# Tuning an antibody against a D-alanine ligase subunit

The target is D-alanine–poly(phosphoribitol) ligase subunit 2 from Pseudonocardia, or possibly one domain of it.

Target sequence: MNHVGAPSESVEARVRGIVEDLLTVSVVSVDVDLVDTGLLDSLALVTIIGGMEDEFGCELPLEEFDPSDFRTITGIAAFVQRVGVAEALPSAAADA

Starting antibody variable domains: VH: DVQLQESGPGLVKPSQSLSLTCTVTGYSITDEYNWNWIRQFPGNELEWMGYISRRGRAYYNPSLKSRISITRDTSKNQFFLQLNPVTTEDTATYYCARIVVVDDDHIYWGQGTLVTVSA VL: DIKMTQSPSLMSASPGEKVTMTCSASSSRSAFYWYQQKPRSSPKPWIYLASNLESGVPARFSGSGSGTSYSLTISSMEAEDAATYYCQQPYIQTITFGAGTKLEIK

The two are predicted to dock like this:
Amino acid sequence: MNHVGAPSESVEARVRGIVEDLLTVSVVSVDVDLVDTGLLDSLALVTIIGGMEDEFGCELPLEEFDPSDFRTITGIAAFVQRVGVAEALPSAAADA
Amino acid sequence: DVQLQESGPGLVKPSQSLSLTCTVTGYSITDEYNWNWIRQFPGNELEWMGYISRRGRAYYNPSLKSRISITRDTSKNQFFLQLNPVTTEDTATYYCARIVVVDDDHIYWGQGTLVTVSA
Amino acid sequence: DIKMTQSPSLMSASPGEKVTMTCSASSSRSAFYWYQQKPRSSPKPWIYLASNLESGVPARFSGSGSGTSYSLTISSMEAEDAATYYCQQPYIQTITFGAGTKLEIK
């Protein structure tokens, strides 16, 4: 049981899947404001951080958090890319 | 036009297993959304039982976690509930549903199926 | 461990009366959903994200609230509004429903 996400997915698509699974919600856009909708609180944030660390296999630098980074799935994906934690996986495993 | 339809036996004996199928038409269960089982007791209380995500991961109500399994068959676009063992307190109408969406017109419930647990 | 308290459990209103029912949660996570259910029917989506009406819901309905306290209001009761209303809160890997408010017409 080695697959957490699809190997050909972008970082944003992987982050979306994790956030939706952990928050028990489906969003129609990665730009939905998770704070304004009431979906994100401090426990949800800690849970999402743990989920990102599990998905990408590394520890996130929590001292670099800007609260605005985590308002949207887009912001979370940009954060994990900015801190060098994640990269888009090559599509070598996809046969297309 | 998304539709969800529950199927399975309407009568189950105590200590046995309850198995239900939800058949989804008009949308692939692997595309988006979480696919839920919810039950309504004779006193009308609703209880969320669990869901299987589009990624195939299942999440359960802690009160049921020792007895519940939610699985799927993506080739048939179906997801399943198994509750084992059951008691007469599991008598309820069982719904499958797509819920908790941050936009309108994306929430769908099945018609529900009554399951009676009786000796 | 999320607890949802919905009140009153039963209420009656005459046509034209303003109706307000409430739902509160033990957690301050504020995404809230409301459903209308009539006998022998599945629950119908009614209000999403505390205050947004689903398509086809009459404009006399409104939802409000934040934090741990939410309400559903009918500005002017109509006979067709007699139903049971449930609130629902998603939380981390769980979903909780309120016990329901049964609204009857006088």

The site spans helical residues between Arg16 and Leu23, the loop that follows, and a second stretch from Thr37 to Thr47. Residues marked heavy or light are the antibody's, numbered sequentially along each chain; all others are the target's. Every structure and binding outcome here is computed, not measured.

## Trial 1

Claim: phenylalanine in place of both light Leu49 and light Ile92, with leucine in place of light Tyr91, improves on the starting design. Agree or disagree?

Disagree; predicted binding is far worse. Light Leu49 originally rests on Thr37, light Tyr91 hydrogen-bonds to Asp41, and light Ile92 lies against Leu43, Ala44 and Thr47. Leucine cannot make that side-chain hydrogen bond, but the variant has no reliable pose, and no single mutation can be blamed.

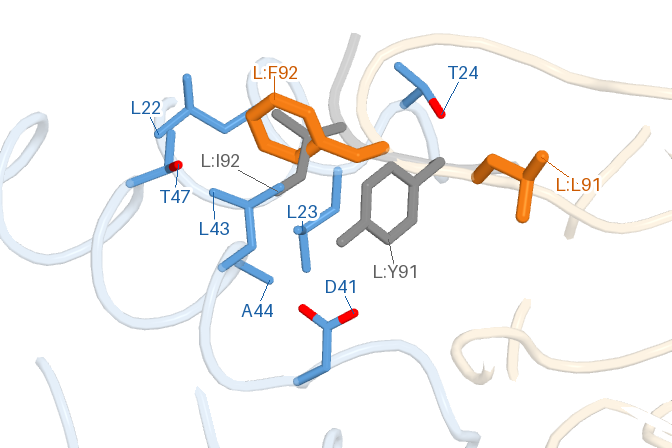
Phenylalanine at light 92 and leucine at light 91 near target Asp41, Leu43 and Thr47, with old side chains gray, new ones orange and target residues blue. Dashes in these pictures mark polar contacts in a single prediction; the text follows the consensus of the predictions, so the two can differ.

## Trial 2

How does tyrosine in place of heavy Arg54 affect the bound state?

The modelled complex is stabilised, and the mutation is kept. Arginine in this CDR-H2 position forms a salt bridge with Glu20 but sits near the equally positive Arg16. Tyrosine only brushes these residues and Gly17. Relief from repulsion may outweigh the lost salt bridge.

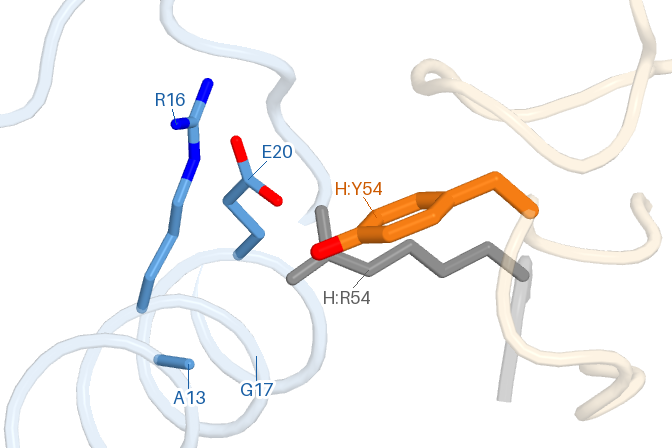
Tyrosine at heavy 54 with target Arg16, Gly17 and Glu20.

## Trial 3

Is leucine in place of heavy Val101 bad news for binding?

Yes, predicted binding suffers badly, and no dependable pose emerges. This CDR-H3 valine only grazes Ser26 and Val28, so its contacts do not explain the loss. Its branching near the backbone, which leucine lacks, may help keep the loop extended.

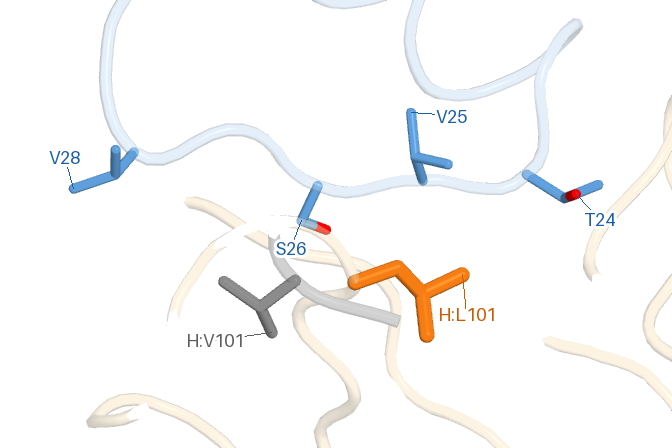
Leucine at heavy 101 with target Ser26 and Val28.

## Trial 4

Does arginine in place of light Ile92 give a stronger binder, a weaker one, or no change?

A much weaker one is predicted. In CDR-L3, isoleucine sits against Ala44 and Thr47, whereas the arginine variant cannot be placed with confidence. A long, charged side chain probably suits this largely nonpolar helix surface poorly.

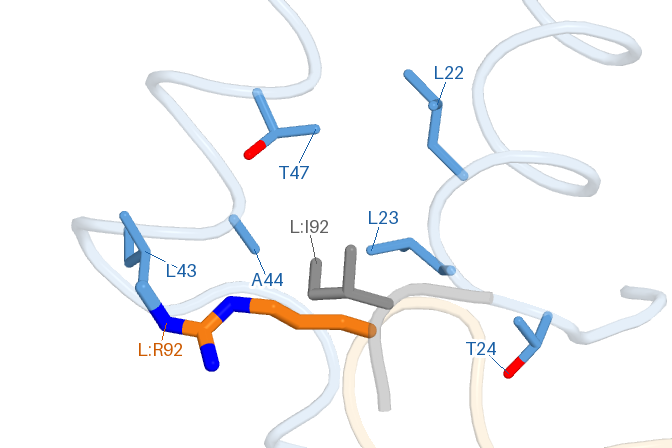
Arginine at light 92 with target Leu43, Ala44 and Thr47.

## Trial 5

What does glycine in place of heavy Arg55 do to binding strength?

Computed strength falls sharply, leaving the pose uncertain. In the best design so far, this arginine hydrogen-bonds to His3, pairs with Glu9 and lies over Gly17. Glycine offers no side chain for these contacts and may also loosen CDR-H2.

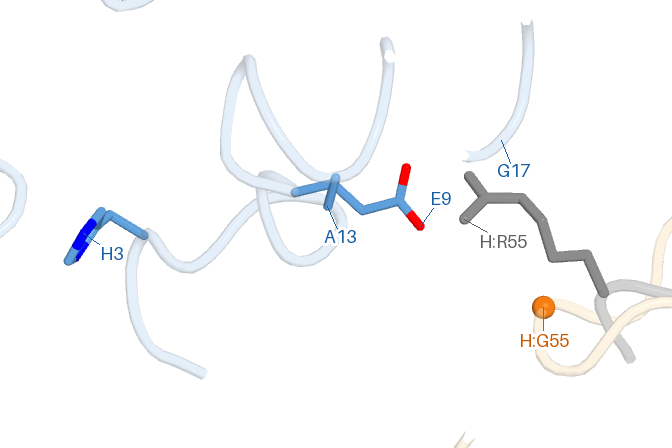
Glycine at heavy 55 with target His3, Glu9 and Gly17.

## Trial 6

Does alanine in place of light Arg29, with valine in place of light Ile95, compromise binding relative to the best design so far?

Yes, predicted binding is weaker. Light Arg29 hydrogen-bonds to the backbone of Gly38 and Leu39, while alanine merely skims Gly38. Shortening light Ile95 also thins its contact with Thr24. Either loss could be responsible.

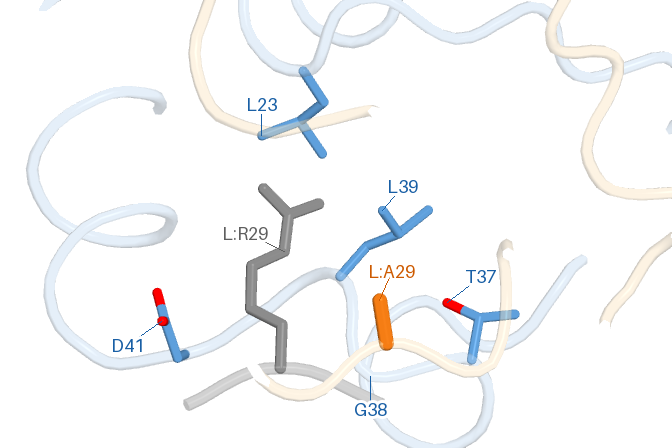
Alanine at light 29 with target Gly38 and Leu39.

## Trial 7

Claim: proline in place of heavy Tyr54, with threonine in place of light Pro90, makes a better binder. Agree or disagree?

Disagree; it is predicted to bind far worse, with no settled pose. Both original residues only fringe the target, heavy Tyr54 near Arg16 and light Pro90 near Leu23 and Thr24. Since proline restricts the backbone, adding one and removing another may reshape the loops.

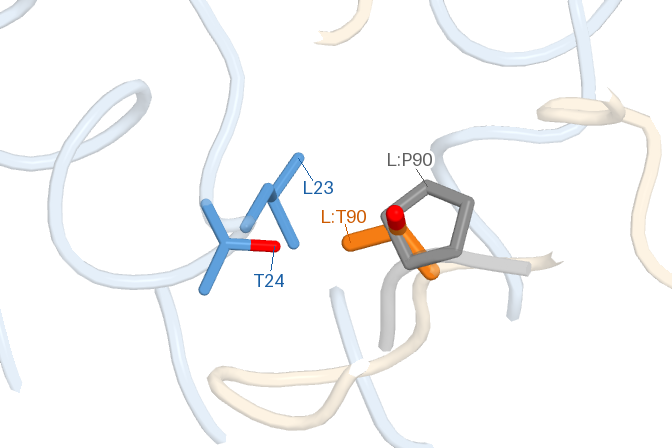
Threonine at light 90 with target Leu23 and Thr24.

## Trial 8

What happens to the bound state with proline in place of heavy Val100, arginine in place of light Tyr91 and leucine in place of light Ile92?

It is greatly destabilised in the model, and no trustworthy pose remains. Heavy Val100 shares a backbone hydrogen bond with Ser26, and proline, lacking an amide hydrogen, could disturb that pairing. The light mutations alter the residues facing Asp41, Leu43, Ala44 and Thr47, so the cause is unresolved.

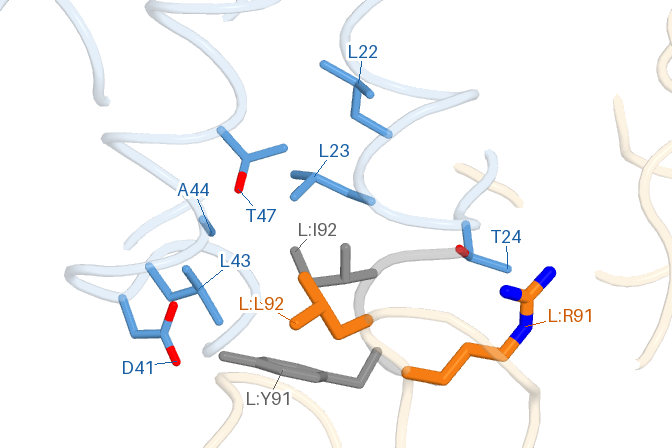
Arginine at light 91 and leucine at light 92, laid onto the earlier design's pose, near target Asp41, Leu43 and Ala44.

## Trial 9

Are valine in place of heavy Tyr51, isoleucine in place of heavy Val101 and asparagine in place of light Arg29 bad news together?

No, predicted binding rises, and all three are carried forward. Their own contacts do not explain it: heavy 51 draws back from Thr24, heavy 101 still grazes Ser26 and Val28, and light 29 loses its hydrogen bonds to Gly38 and Leu39.

Elsewhere, heavy Asn34 gains a hydrogen bond to the Val25 backbone, heavy Ser53 gains one to Asp21, and heavy Val102 meets Val25, suggesting a better overall seating. Unlike leucine, isoleucine preserves valine's branching at heavy 101.

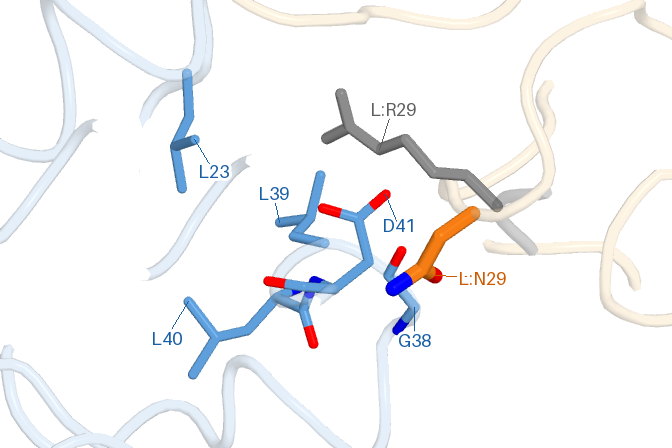
Asparagine at light 29 with target Gly38, Leu39 and Asp41.

## Trial 10

Stronger, weaker or unchanged: where does proline in place of heavy Ile107, with methionine in place of light Gln93, belong?

Predicted binding is essentially unchanged, and neither mutation is kept. Heavy 107 has no lasting target contact either way. Light Met93 loses a hydrogen bond to Thr24 but retains the packing and backbone hydrogen bond with Leu22, and such a bond needs no particular side chain.

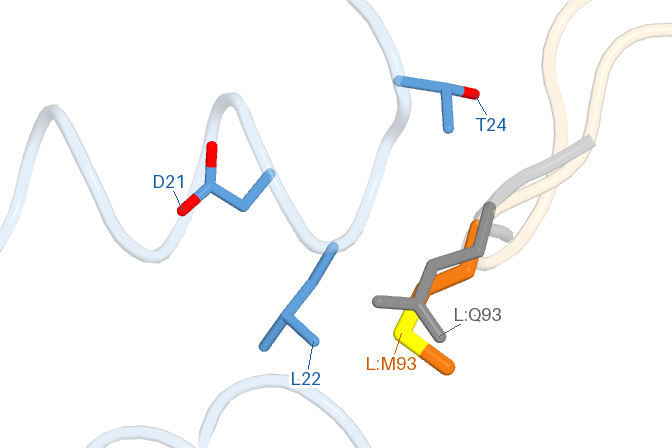
Methionine at light 93 with target Leu22 and Thr24.

## Trial 11

How does binding strength respond to aspartate in place of heavy Asn34 and leucine in place of heavy Tyr54?

Predicted strength drops steeply, and the pose becomes unreliable. Heavy Asn34 hydrogen-bonds to the Val25 backbone and, through its own backbone, to Ser26. Aspartate lacks asparagine's donor group and brings a charge to this loop. That is a plausible cause, though losing the peripheral ring of heavy Tyr54 may also matter.

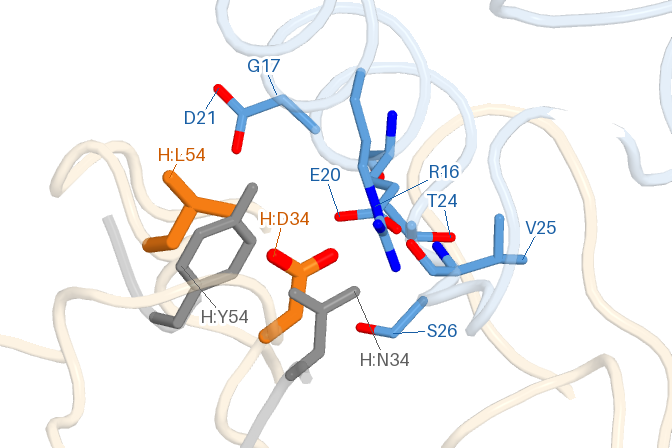
Aspartate at heavy 34 and leucine at heavy 54 with target Arg16, Glu20, Val25 and Ser26.

## Trial 12

Does proline in place of heavy Asn34, with alanine in place of heavy Tyr59, compromise binding?

Yes, severely, according to the prediction, which finds no convincing pose. Proline can donate a hydrogen bond to neither Val25 nor Ser26, and alanine removes the ring lying against Asp21. Heavy Asn34 again looks important, but again it is not changed alone.

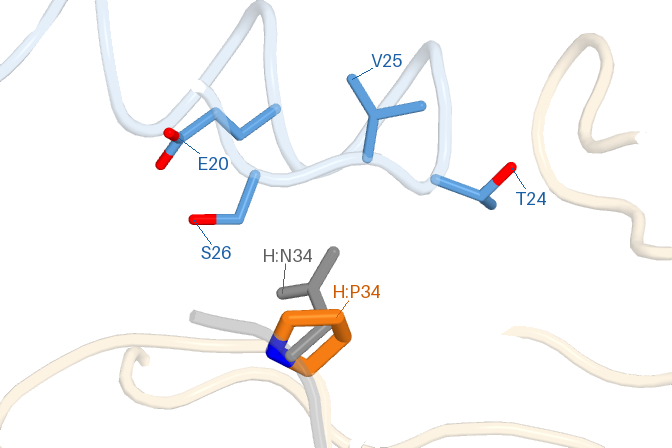
Proline at heavy 34 with target Val25 and Ser26.

## Trial 13

Claim: aspartate in place of heavy Glu32, with proline in place of heavy Ile107, beats the best design so far. Agree or disagree?

Agree; it is predicted to bind better, and both mutations stay. The shorter acid keeps the salt bridge to Arg16, despite now lying near the negative Glu20. Heavy Pro107 makes no steady contact, while heavy Tyr33 and heavy Asp105 come to rest on Val28. The proline also appears in the neutral trial 10, which hints at the aspartate without isolating it.

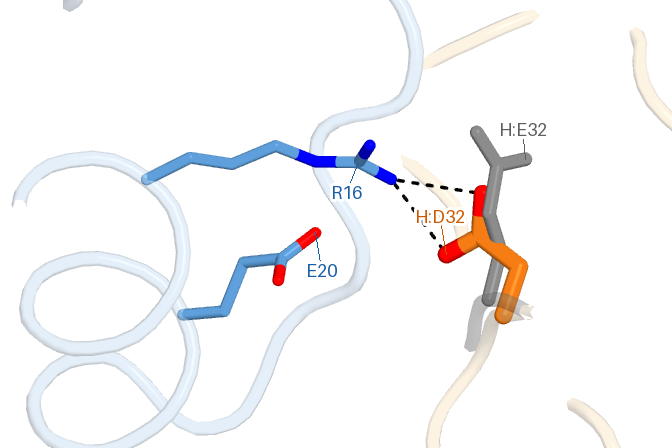
Aspartate at heavy 32 with target Arg16 and Glu20.

## Trial 14

How does the bound state fare with proline in place of heavy Tyr33, tyrosine in place of heavy Arg57 and tryptophan in place of light Tyr91?

It is strongly destabilised in the computation, with no clear pose. The mutations remove the heavy Tyr33 ring from Val28, the heavy Arg57 charge that pairs with Asp21, and the light Tyr91 hydroxyl beside Asp41. Any of these could matter.

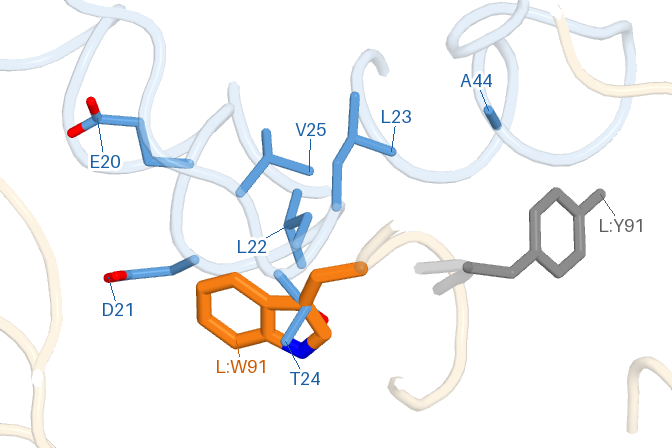
Tryptophan at light 91, laid onto the earlier design's pose, near target Leu22, Leu23 and Thr24.

## Trial 15

Is glycine in place of heavy Asp32, with leucine in place of light Gln93, bad news for binding?

Yes, predicted binding suffers. Glycine gives up the Arg16 salt bridge, and light Tyr91 loses its hold on Asp41. Light Leu93 keeps the Leu22 contacts, as methionine does, so the missing acid is the likelier cause, though not a proven one.

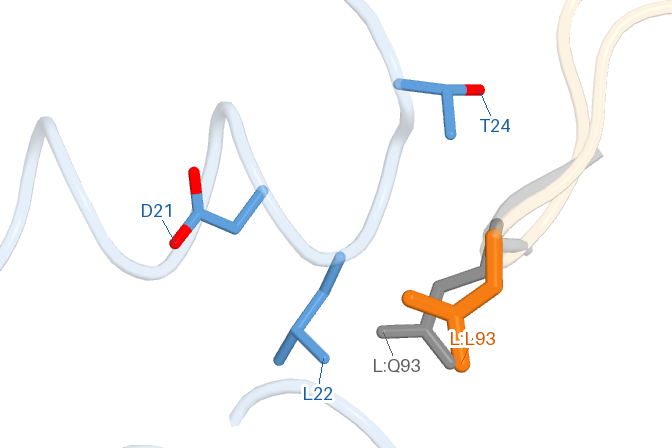
Leucine at light 93 with target Leu22 and Thr24.

## Trial 16

Is the design with serine in place of light Ile92 stronger, weaker or unchanged?

It is predicted to be far weaker. Serine makes a backbone hydrogen bond with Leu22 but abandons Ala44 and Thr47, and neighbouring light Tyr91 lets go of Asp41. Together with the arginine result, this suggests that isoleucine's nonpolar bulk anchors CDR-L3.

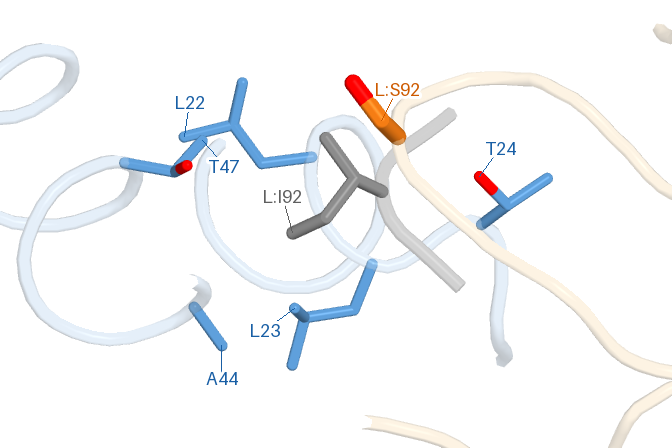
Serine at light 92 with target Leu22, Ala44 and Thr47.

## Trial 17

What is the effect on binding strength of isoleucine in place of both heavy Tyr59 and light Leu49?

Predicted strength increases, and both are kept. Heavy Ile59 still covers Asp21 and now also reaches Thr24, whose methyl group suits a nonpolar partner. Light Ile49 sits on Thr37 as leucine does, and light Asn29 gains contact with Asp41. Broader packing may explain the gain, but the two contributions cannot be separated.

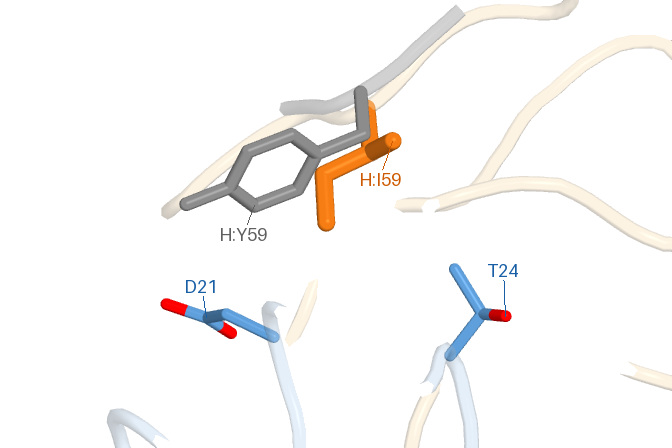
Isoleucine at heavy 59 with target Asp21 and Thr24.

## Trial 18

Does threonine in place of light Asn29 compromise binding?

No, it roughly matches the best design so far in the prediction, and asparagine stays. By this stage asparagine hydrogen-bonds to the backbone of Gly38 and Leu39, whereas threonine only brushes Asp41. Light Ser30 picks up a hydrogen bond to Gly38, which may compensate.

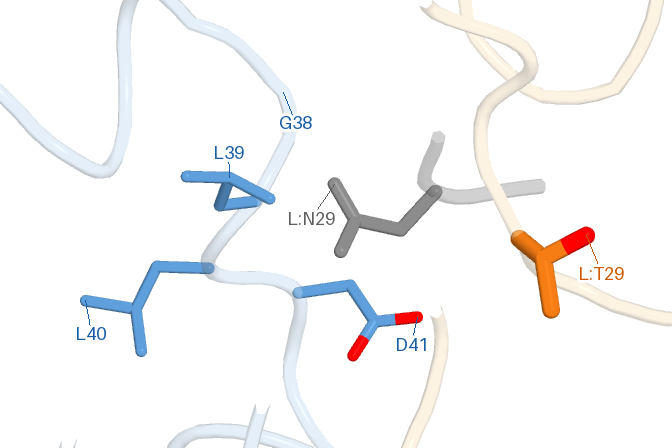
Threonine at light 29 with target Gly38, Leu39 and Asp41.

## The final design

The best design comes from trial 17 and is predicted to bind far better than the start, with a confidently modelled interface. It carries heavy Asp32, Val51, Tyr54, Ile59, Ile101 and Pro107, plus light Asn29 and Ile49.

Final sequence: VH: DVQLQESGPGLVKPSQSLSLTCTVTGYSITDDYNWNWIRQFPGNELEWMGVISYRGRAIYNPSLKSRISITRDTSKNQFFLQLNPVTTEDTATYYCARIVIVDDDHPYWGQGTLVTVSA VL: DIKMTQSPSLMSASPGEKVTMTCSASSSNSAFYWYQQKPRSSPKPWIYIASNLESGVPARFSGSGSGTSYSLTISSMEAEDAATYYCQQPYIQTITFGAGTKLEIK

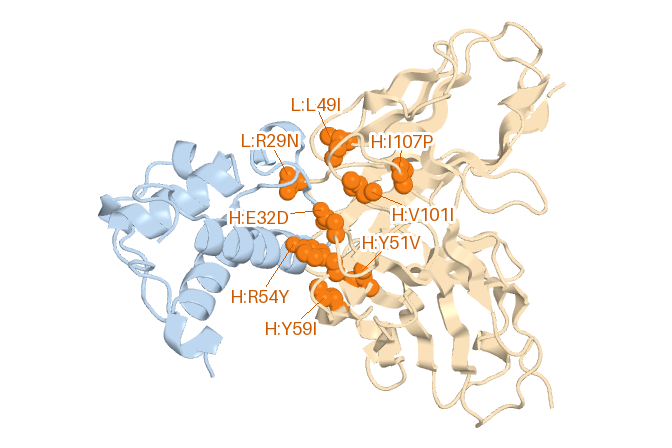
The whole final complex, with the target pale blue, the antibody pale orange and side chains that differ from the start as orange spheres.

## What this target wants

The predictions favor backbone pairing with Ser26 through heavy Val100 and heavy Val102, supported by a hydrogen-bond donor at heavy 34. Between those valines, heavy 101 accepts valine or isoleucine, but not leucine.

Around the first helix, they favor an acid at heavy 32 for Arg16, arginines at heavy 55 and heavy 57 for Asp21, and tyrosine over arginine at heavy 54. Isoleucine at heavy 59 fits against Asp21 and Thr24.

On the other side, they favor isoleucine at light 92 against the helix bearing Leu43 and Ala44, and tyrosine at light 91 for Asp41, although that tyrosine is never replaced alone. Light 29 and light 93 appear more tolerant.

The clearest things to avoid are arginine or serine at light 92, glycine at heavy 55 and leucine at heavy 101. Prolines in the contacting stretches of the heavy loops also accompany large predicted losses, though always alongside other mutations.